# A minibinder against a glyoxalase-family protein

The starting design was a helical minibinder of 64 residues, modelled against a glyoxalase/bleomycin resistance protein/dioxygenase from Nitritalea halalkaliphila. Nothing here was measured: every structure and outcome was computed.

Target: MKIFIPLLFALLITSLTQAQTQMNTTTPRAAAQIDHIAILVENLPESLSFYQKVFGFPRLEDPFRDEVHAWLGIGHGLSLHLIEDTWTSPTIDKNNHLCFAVSDLQGFIDNLNRLEIGYEDWPGAKKSVTTRPDGIQQIYLQDPNGYWIEVNDSLRP

Starting design: KITLQEARDYYEEGIEAAQNGDLDLAAKLLARGHLRGSDSDNPEIREYADMSVDAFLAIRRARQ

A model of the two together, with the target as the first chain:
């Protein structure tokens, strides 16, 4: 009785290939992802109104149900948490900013103008837009507490 | 959940307090009307909440 060695070798190669494929598809260790951003605000009604009127962020139900916390939906199941405190950040470097993408930057700017809210380009020219080297257009504005916000058109069609 | 009548009451009583010169009470009522009404799924309640915060901010600006 003769043993067919080529078949055994083929089975071994298949098993090694499957083990290799299994190893290459292993999920990495639990990866972090953003869940929310929290900021301190001096006046909750003012900051809540700002983010609702400027960005159209829907207010979410929050677990505190007090006059100190407000949660806003910022897309993708993420939230911005506004927390009222008597402490206020004095000066914020423009390099430290939140960034929101919009599909219609001109429509966003038209709303800022209607609300009489100032914006600038990256160097600080008033009512001006920066075009990035990749063609994305961006503006900068400050919230009621002086937090810098970039708004860009990276969601443009 | 805030009711439509509660949203109206916060706004109207806040305005009345302001007209009577009680700006502390006016600010408190108007802020509360906004904070409690702004997450409503009822557009009429949201409109009162918006009116309340607009009045609150006007009072805040006048006091600074």
């Amino acid at each position: 009785m003769k043993i067919f060695i080529p078949l055994l070798f083929a089975l071994l190669i298949t098993s090694l290939t499957q083990a290799q494929t299994q190893m290459n598809t292993t999920t990495p260790r639990a990866a972090a992802q953003i869940d929310h951003i929290a900021i301190l605000v001096e006046n909750l009604p003012e900051s809540l109104s700002f983010y609702q009127k400027v960005f159209g962020f829907p207010r979410l139900e929050d677990p505190f149900r007090d006059e100190v916390h407000a949660w806003l939906g910022i897309g993708h199941g993420l939230s911005l948490h506004l927390i009222e405190d008597t402490w206020t950040s004095p000066t914020i470097d423009k390099n430290n900013h939140l960034c929101f993408a919009v599909s219609d930057l001109q429509g966003f700017i038209d709303n800022l103008n209607r609300l009489e809210i100032g914006y600038e380009d990256w160097p600080g020219a008033k009512k001006s837009v920066t075009t990035r080297p990749d063609g994305i257009q961006q503006i900068y504005l400050q919230d009621p507490n002086g937090y810098w916000i970039e708004v860009n058109d990276s969601l443009r069609p | 959940k805030i009711t439509l009548q509660e949203a109206r009451d916060y706004y109207e009583e806040g305005i009345e307090a302001a007209q009577n010169g009680d700006l502390d009470l006016a600010a408190k009522l108007l802020a509360r009307g906004h904070l409690r009404g702004s997450d409503s799924d009822n557009p009429e309640i949201r409109e009162y909440a918006d009116m309340s915060v607009d009045a609150f901010l006007a009072i805040r600006r006048a006091r600074q």

The binder's second and third helices lay against the target helix spanning Leu44 to Lys53 and its neighbouring loops. Binder His34, Leu35, Val53 and Phe56 gathered around target Pro45, while binder Arg32, Asp54 and Arg60 formed salt bridges with target Glu67, Lys53 and Glu46, respectively.

Each variant was made from the best design so far, the template, and compared with it. All mutations were in the binder.

## 1. Positions 35 and 57

Changing leucine 35 to arginine and leucine 57 to asparagine was predicted to weaken recognition. Leu35, in the second helix, had packed against target Leu44, Pro45 and Glu67, and Leu57, in the third, against target Glu46. The variant could not be placed reliably, leaving the cause open.

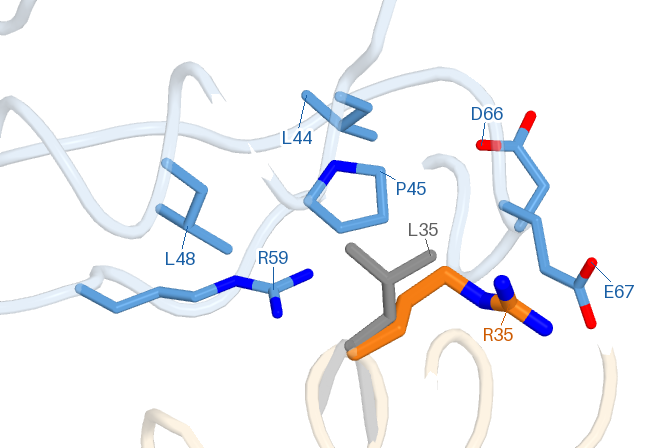
Leucine 35 to arginine, overlaid on the template pose near target Leu44, Arg59 and Glu67, with old side chains gray, new ones orange and target residues blue. Here and below, any dashes link polar atoms that lie close in one sampled model; a bond that most other predictions lack is treated as absent in the text.

## 2. Position 34

For predicted binding, histidine 34 to leucine was harmful. The histidine had rested on target Pro45, Leu48 and Ser49 and hydrogen-bonded to Gln52. No dependable pose emerged with leucine, which perhaps covered this patch less well than a flat ring.

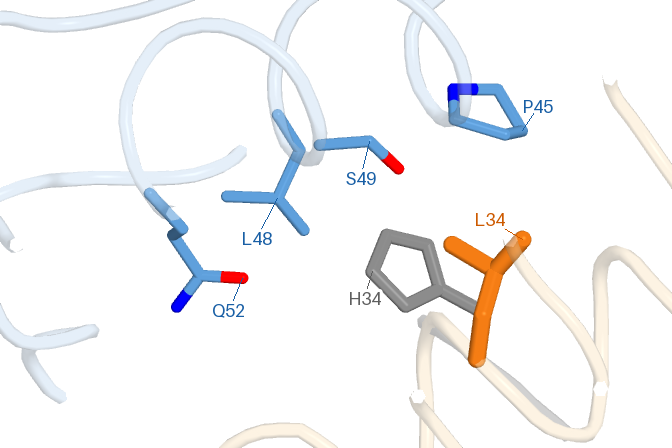
Histidine 34 to leucine, with target Pro45, Leu48, Ser49 and Gln52.

## 3. Positions 34 and 35

Histidine 34 to glutamine with leucine 35 to histidine reduced predicted binding. The pair removed a ring and a nonpolar side chain beside target Pro45, but the docking was too uncertain to blame either.

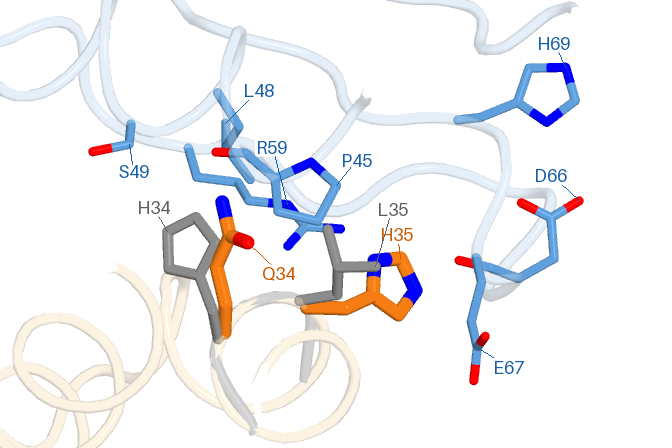
Histidine 34 to glutamine and leucine 35 to histidine, overlaid on the template pose near target Pro45, Leu48 and Glu67.

## 4. Positions 38 and 39

In a word, the forecast for serine 38 to glycine with aspartate 39 to tryptophan was worse. Ser38 had hydrogen-bonded to target Arg59, and Asp39, in the following loop, had leaned against it. No convincing pose remained, possibly because the arginine lost its polar neighbours.

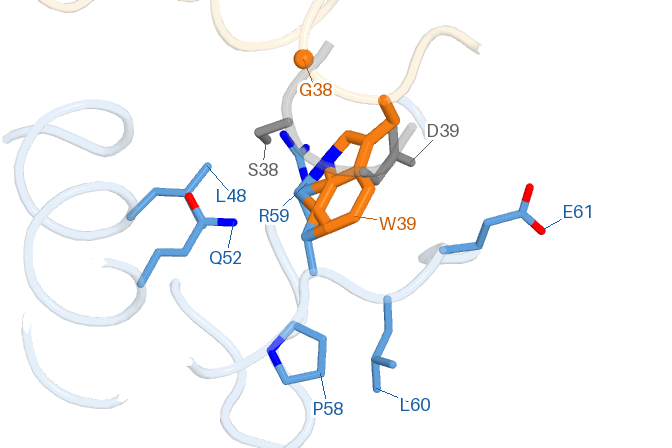
Serine 38 to glycine and aspartate 39 to tryptophan, with target Gln52, Arg59 and Glu61.

## 5. Position 35

With leucine 35 changed to tyrosine, recognition was expected to improve greatly. Tyr35 kept the packing on target Leu44 and Glu67 and the backbone hydrogen bond to Arg59. It left target Pro45, but added packing on Arg59 and Arg65 and hydrogen bonds to the backbone of Asp66, Glu67 and His69. A long ring with a hydroxyl tip seemed well suited to this loop's available backbone groups. This variant became the template.

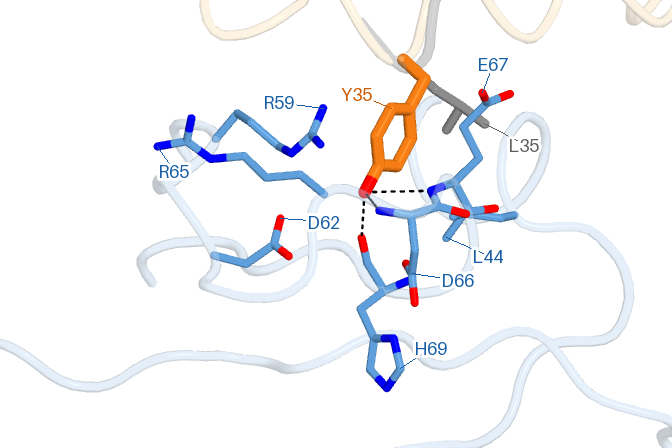
Leucine 35 to tyrosine, with target Leu44, Arg59, Arg65, Asp66, Glu67 and His69.

## 6. Position 54

Aspartate 54 to tyrosine was very harmful to modelled binding. The third-helix aspartate had paired with target Lys53, which the neutral tyrosine only grazed. Losing that salt bridge was the likely cost.

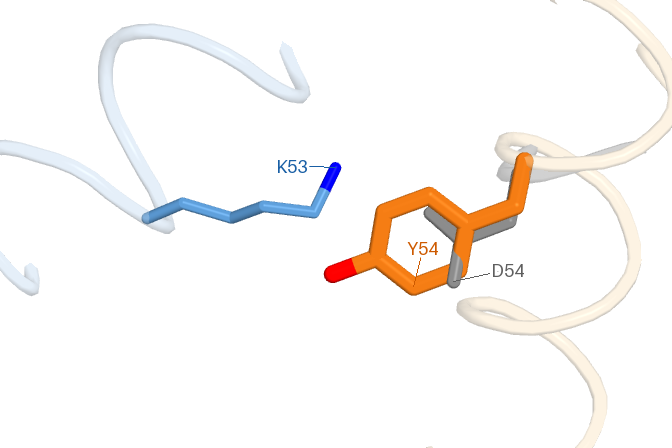
Aspartate 54 to tyrosine, with target Lys53.

## 7. Positions 32 and 56

Arginine 32 to glutamine with phenylalanine 56 to leucine sharply reduced predicted binding, and the pose became unreliable. The pair removed both the charge facing target Glu67 and the ring lying on target Asn43 and Pro45, so either could have mattered.

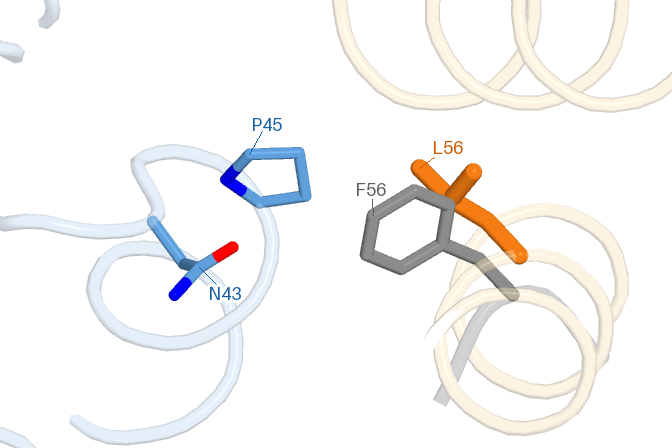
Phenylalanine 56 to leucine, with target Asn43 and Pro45.

## 8. Position 38

The computed verdict on serine 38 to tyrosine was worse. The ring packed on target Leu48, Gln52 and Arg59, but gave up serine's hydrogen bond to Arg59. Binder Asp39 gained a salt bridge to that arginine, while binder His34 lost its bond to target Gln52. The added contacts apparently did not repay displacing a small polar residue.

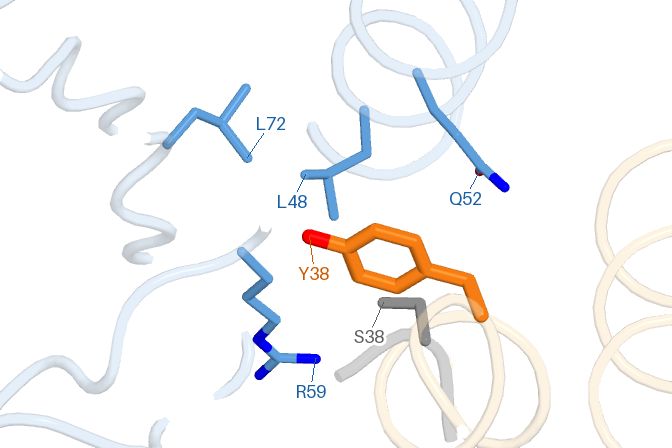
Serine 38 to tyrosine, with target Leu48, Gln52 and Arg59.

## 9. Positions 35 and 56

Changing tyrosine 35 to phenylalanine and phenylalanine 56 to glutamine was predicted to weaken recognition severely. No trustworthy pose was found. Losing the hydroxyl near the target's loop backbone was a plausible cause, but so was losing the ring over target Pro45.

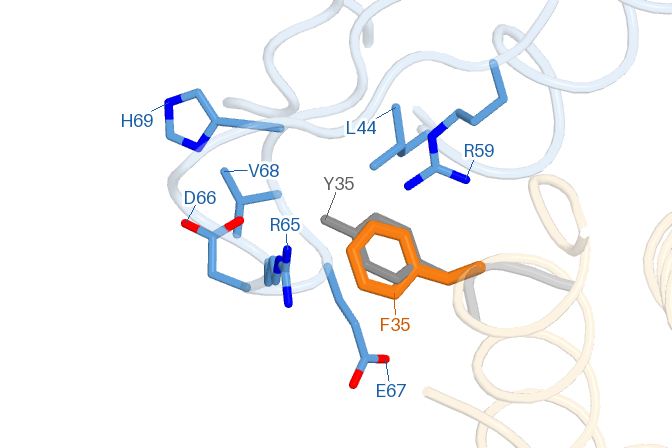
Tyrosine 35 to phenylalanine, overlaid on the template pose near target Asp66, Glu67 and His69.

## 10. Positions 38 and 39

For predicted binding, serine 38 to alanine with aspartate 39 to asparagine was very harmful, leaving no settled pose. Size hardly changed, which suggested that target Arg59 depended on the hydroxyl, the negative charge or both.

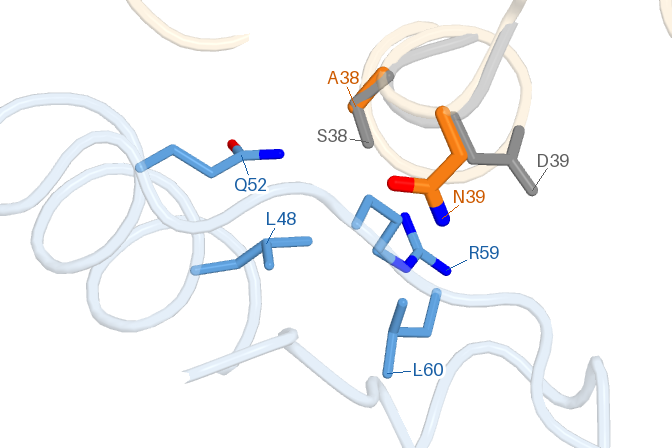
Serine 38 to alanine and aspartate 39 to asparagine, overlaid on the template pose near target Gln52 and Arg59.

## 11. Positions 31 and 53

Alanine 31 to serine with valine 53 to tyrosine greatly reduced modelled binding. Ala31 had only brushed target Pro45, whereas Val53 had packed on target Pro45 and Ser49. Tyrosine may have crowded that spot, though the uncertain pose could not confirm it.

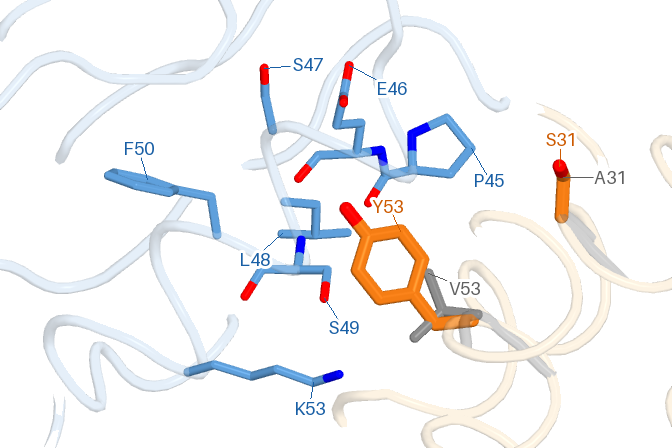
Alanine 31 to serine and valine 53 to tyrosine, overlaid on the template pose near target Pro45 and Ser49.

## 12. Positions 34 and 39

In a word, the forecast for histidine 34 to phenylalanine with aspartate 39 to glutamate was better. Phe34 gave up the hydrogen bond to target Gln52 but covered Pro45 as well as Leu48 and Ser49. The longer Glu39 reached salt bridges with target Arg59 and Arg65, despite approaching the negative Asp62. Either nonpolar packing or charge pairing could have supplied the gain, and both mutations entered the template.

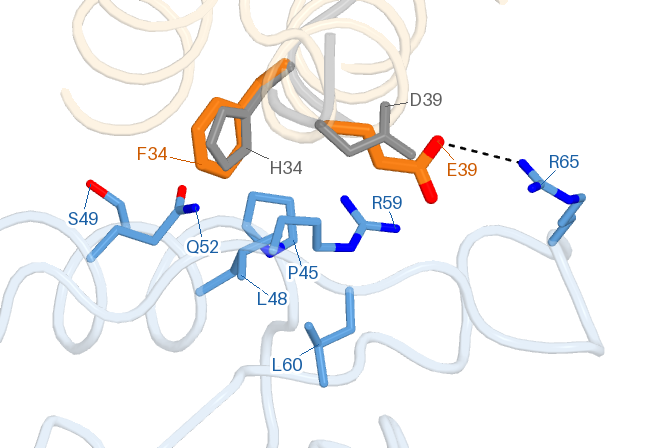
Histidine 34 to phenylalanine and aspartate 39 to glutamate, with target Pro45, Leu48, Arg59 and Arg65.

## 13. Position 34

With phenylalanine 34 changed to proline, recognition was expected to deteriorate greatly. The ring's packing gave way to glancing contact with target Leu48 and Arg59, and proline probably strained the helix too. Elsewhere, binder Ser38 switched from target Arg59 to Gln52, and binder Asp50 replaced Asp54 as the partner of target Lys53, suggesting a shifted interface.

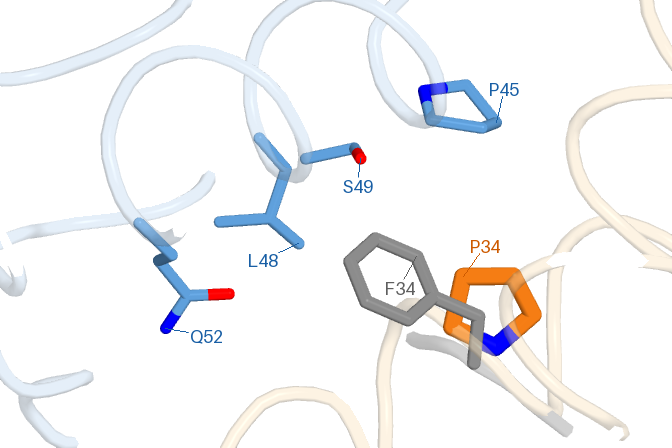
Phenylalanine 34 to proline, with target Pro45, Leu48 and Ser49.

## 14. Positions 38 and 39

Serine 38 to valine with glutamate 39 to aspartate was very harmful to predicted binding. Valine could not hydrogen-bond to target Arg59, and the shorter aspartate still touched that residue but lost the salt bridges to it and to Arg65. Binder Val53 also slipped off target Ser49. Both mutations plausibly contributed.

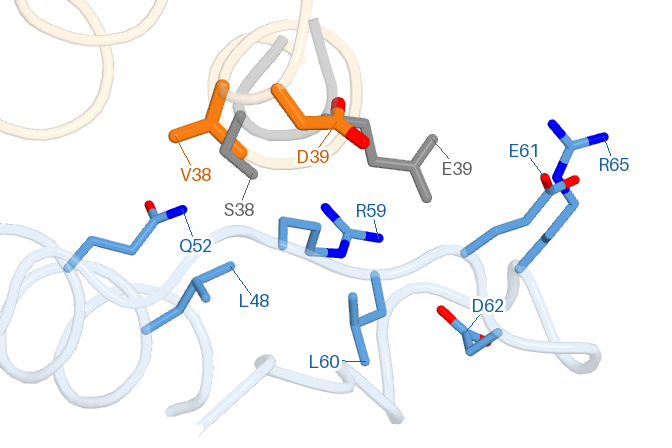
Serine 38 to valine and glutamate 39 to aspartate, with target Gln52, Arg59 and Arg65.

## 15. Positions 34 and 60

Phenylalanine 34 to leucine with arginine 60 to valine cut predicted binding sharply, and no credible pose resulted. The pair removed the ring over target Leu48 and the salt bridge to target Glu46, so their effects could not be separated.

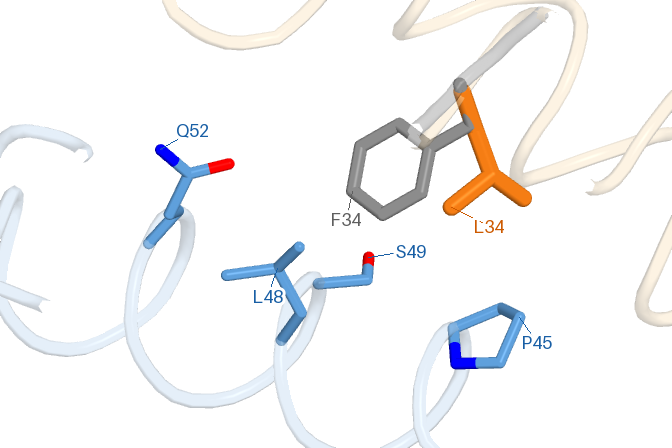
Phenylalanine 34 to leucine, overlaid on the template pose near target Pro45, Leu48 and Ser49.

## 16. Positions 46 and 57

The computed verdict on arginine 46 to glutamine with leucine 57 to valine was worse. Neither new residue kept a lasting contact. Binder Arg46 had only skimmed target Gln52, so the loss of Leu57's packing on target Glu46 seemed the likelier cause, though it was not isolated.

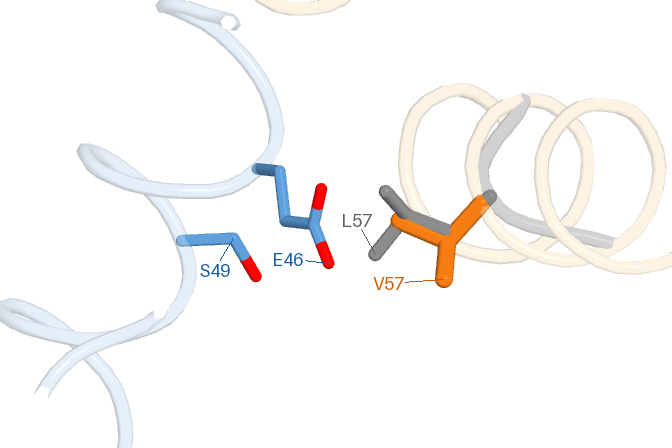
Leucine 57 to valine, with target Glu46 and Ser49.

## 17. Positions 53 and 56

Changing valine 53 to isoleucine and phenylalanine 56 to tyrosine was predicted to improve recognition. Ile53 kept the packing on target Pro45 and Ser49, perhaps filling the space more snugly. Tyr56 stayed on target Asn43 and Pro45 and added a hydrogen bond to Asn43. The pair was carried forward with the credit undivided, although binder Glu39 now also approached the negative target Glu61.

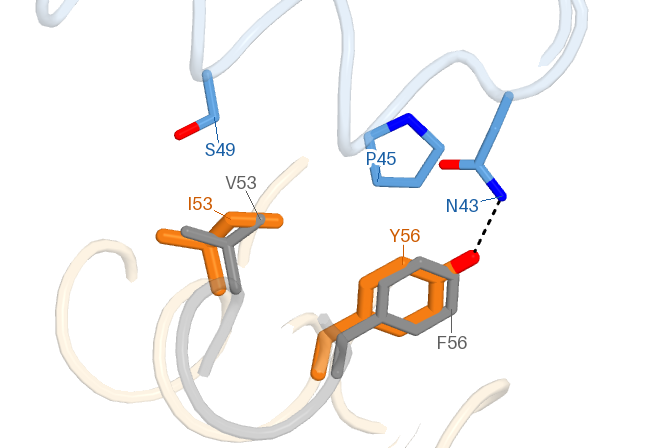
Valine 53 to isoleucine and phenylalanine 56 to tyrosine, with target Asn43, Pro45 and Ser49.

## 18. Position 60

For modelled binding, arginine 60 to serine was very harmful. The third-helix arginine had packed on target Asn43 and paired with Glu46, whereas serine scarcely reached Asn43. Binder Glu39 also lost its salt bridge to target Arg59. The position appeared to need length and positive charge.

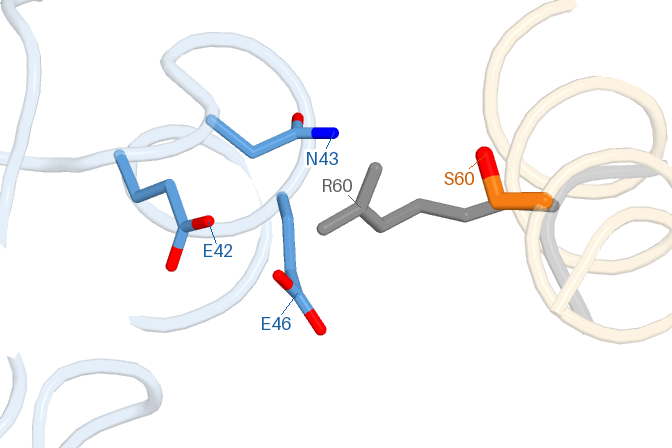
Arginine 60 to serine, with target Glu42, Asn43 and Glu46.

## 19. Positions 57 and 60

Leucine 57 to alanine with arginine 60 to tyrosine greatly reduced predicted binding and left the pose in doubt. Both original residues had engaged target Glu46, and presumably neither a methyl group nor a neutral ring could stand in for them.

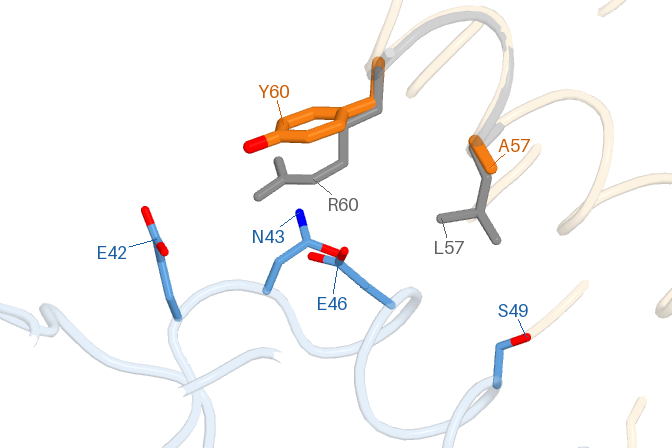
Leucine 57 to alanine and arginine 60 to tyrosine, overlaid on the template pose near target Asn43 and Glu46.

## The final design

Variant 17 was the best overall, with a confidently modelled interface and predicted binding far better than the start. It carried Phe34, Tyr35, Glu39, Ile53 and Tyr56.

Final design: KITLQEARDYYEEGIEAAQNGDLDLAAKLLARGFYRGSESDNPEIREYADMSIDAYLAIRRARQ

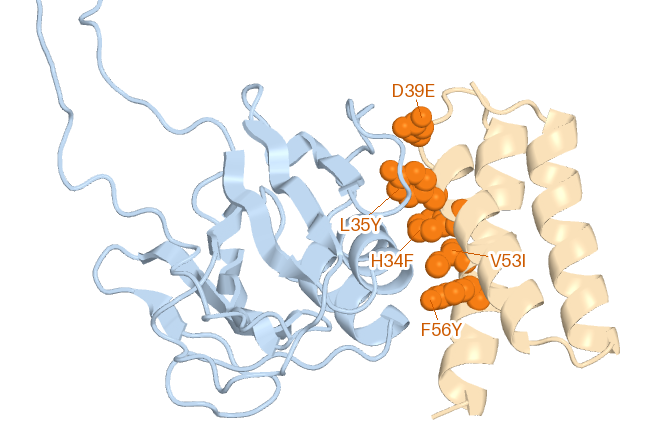
The final complex, with the target pale blue, the binder pale orange and the side chains that differ from the start as orange spheres.

## What this target wants

The predictions favored tyrosine at binder position 35, packing into the target loop and hydrogen-bonding to the backbone of Glu67 and His69. This was the only gain traced to a single mutation. Around target Pro45, they favored phenylalanine at 34, a modest branched side chain such as isoleucine at 53, and a tyrosine at 56 that could also bond to target Asn43.

Around that core, the models preferred a small serine at 38 and a long acidic glutamate at 39 for target Arg59, aspartate at 54 for target Lys53, and leucine at 57 with arginine at 60 for target Glu46. Binder Arg32 remained paired with target Glu67, though it was never tested alone.

The predictions argued against leucine or proline at 34, a bulky ring at 38, and neutral replacements at 54 or 60. Variants that stripped the ring from 56 or shortened 57 also fared poorly, although each carried a second mutation.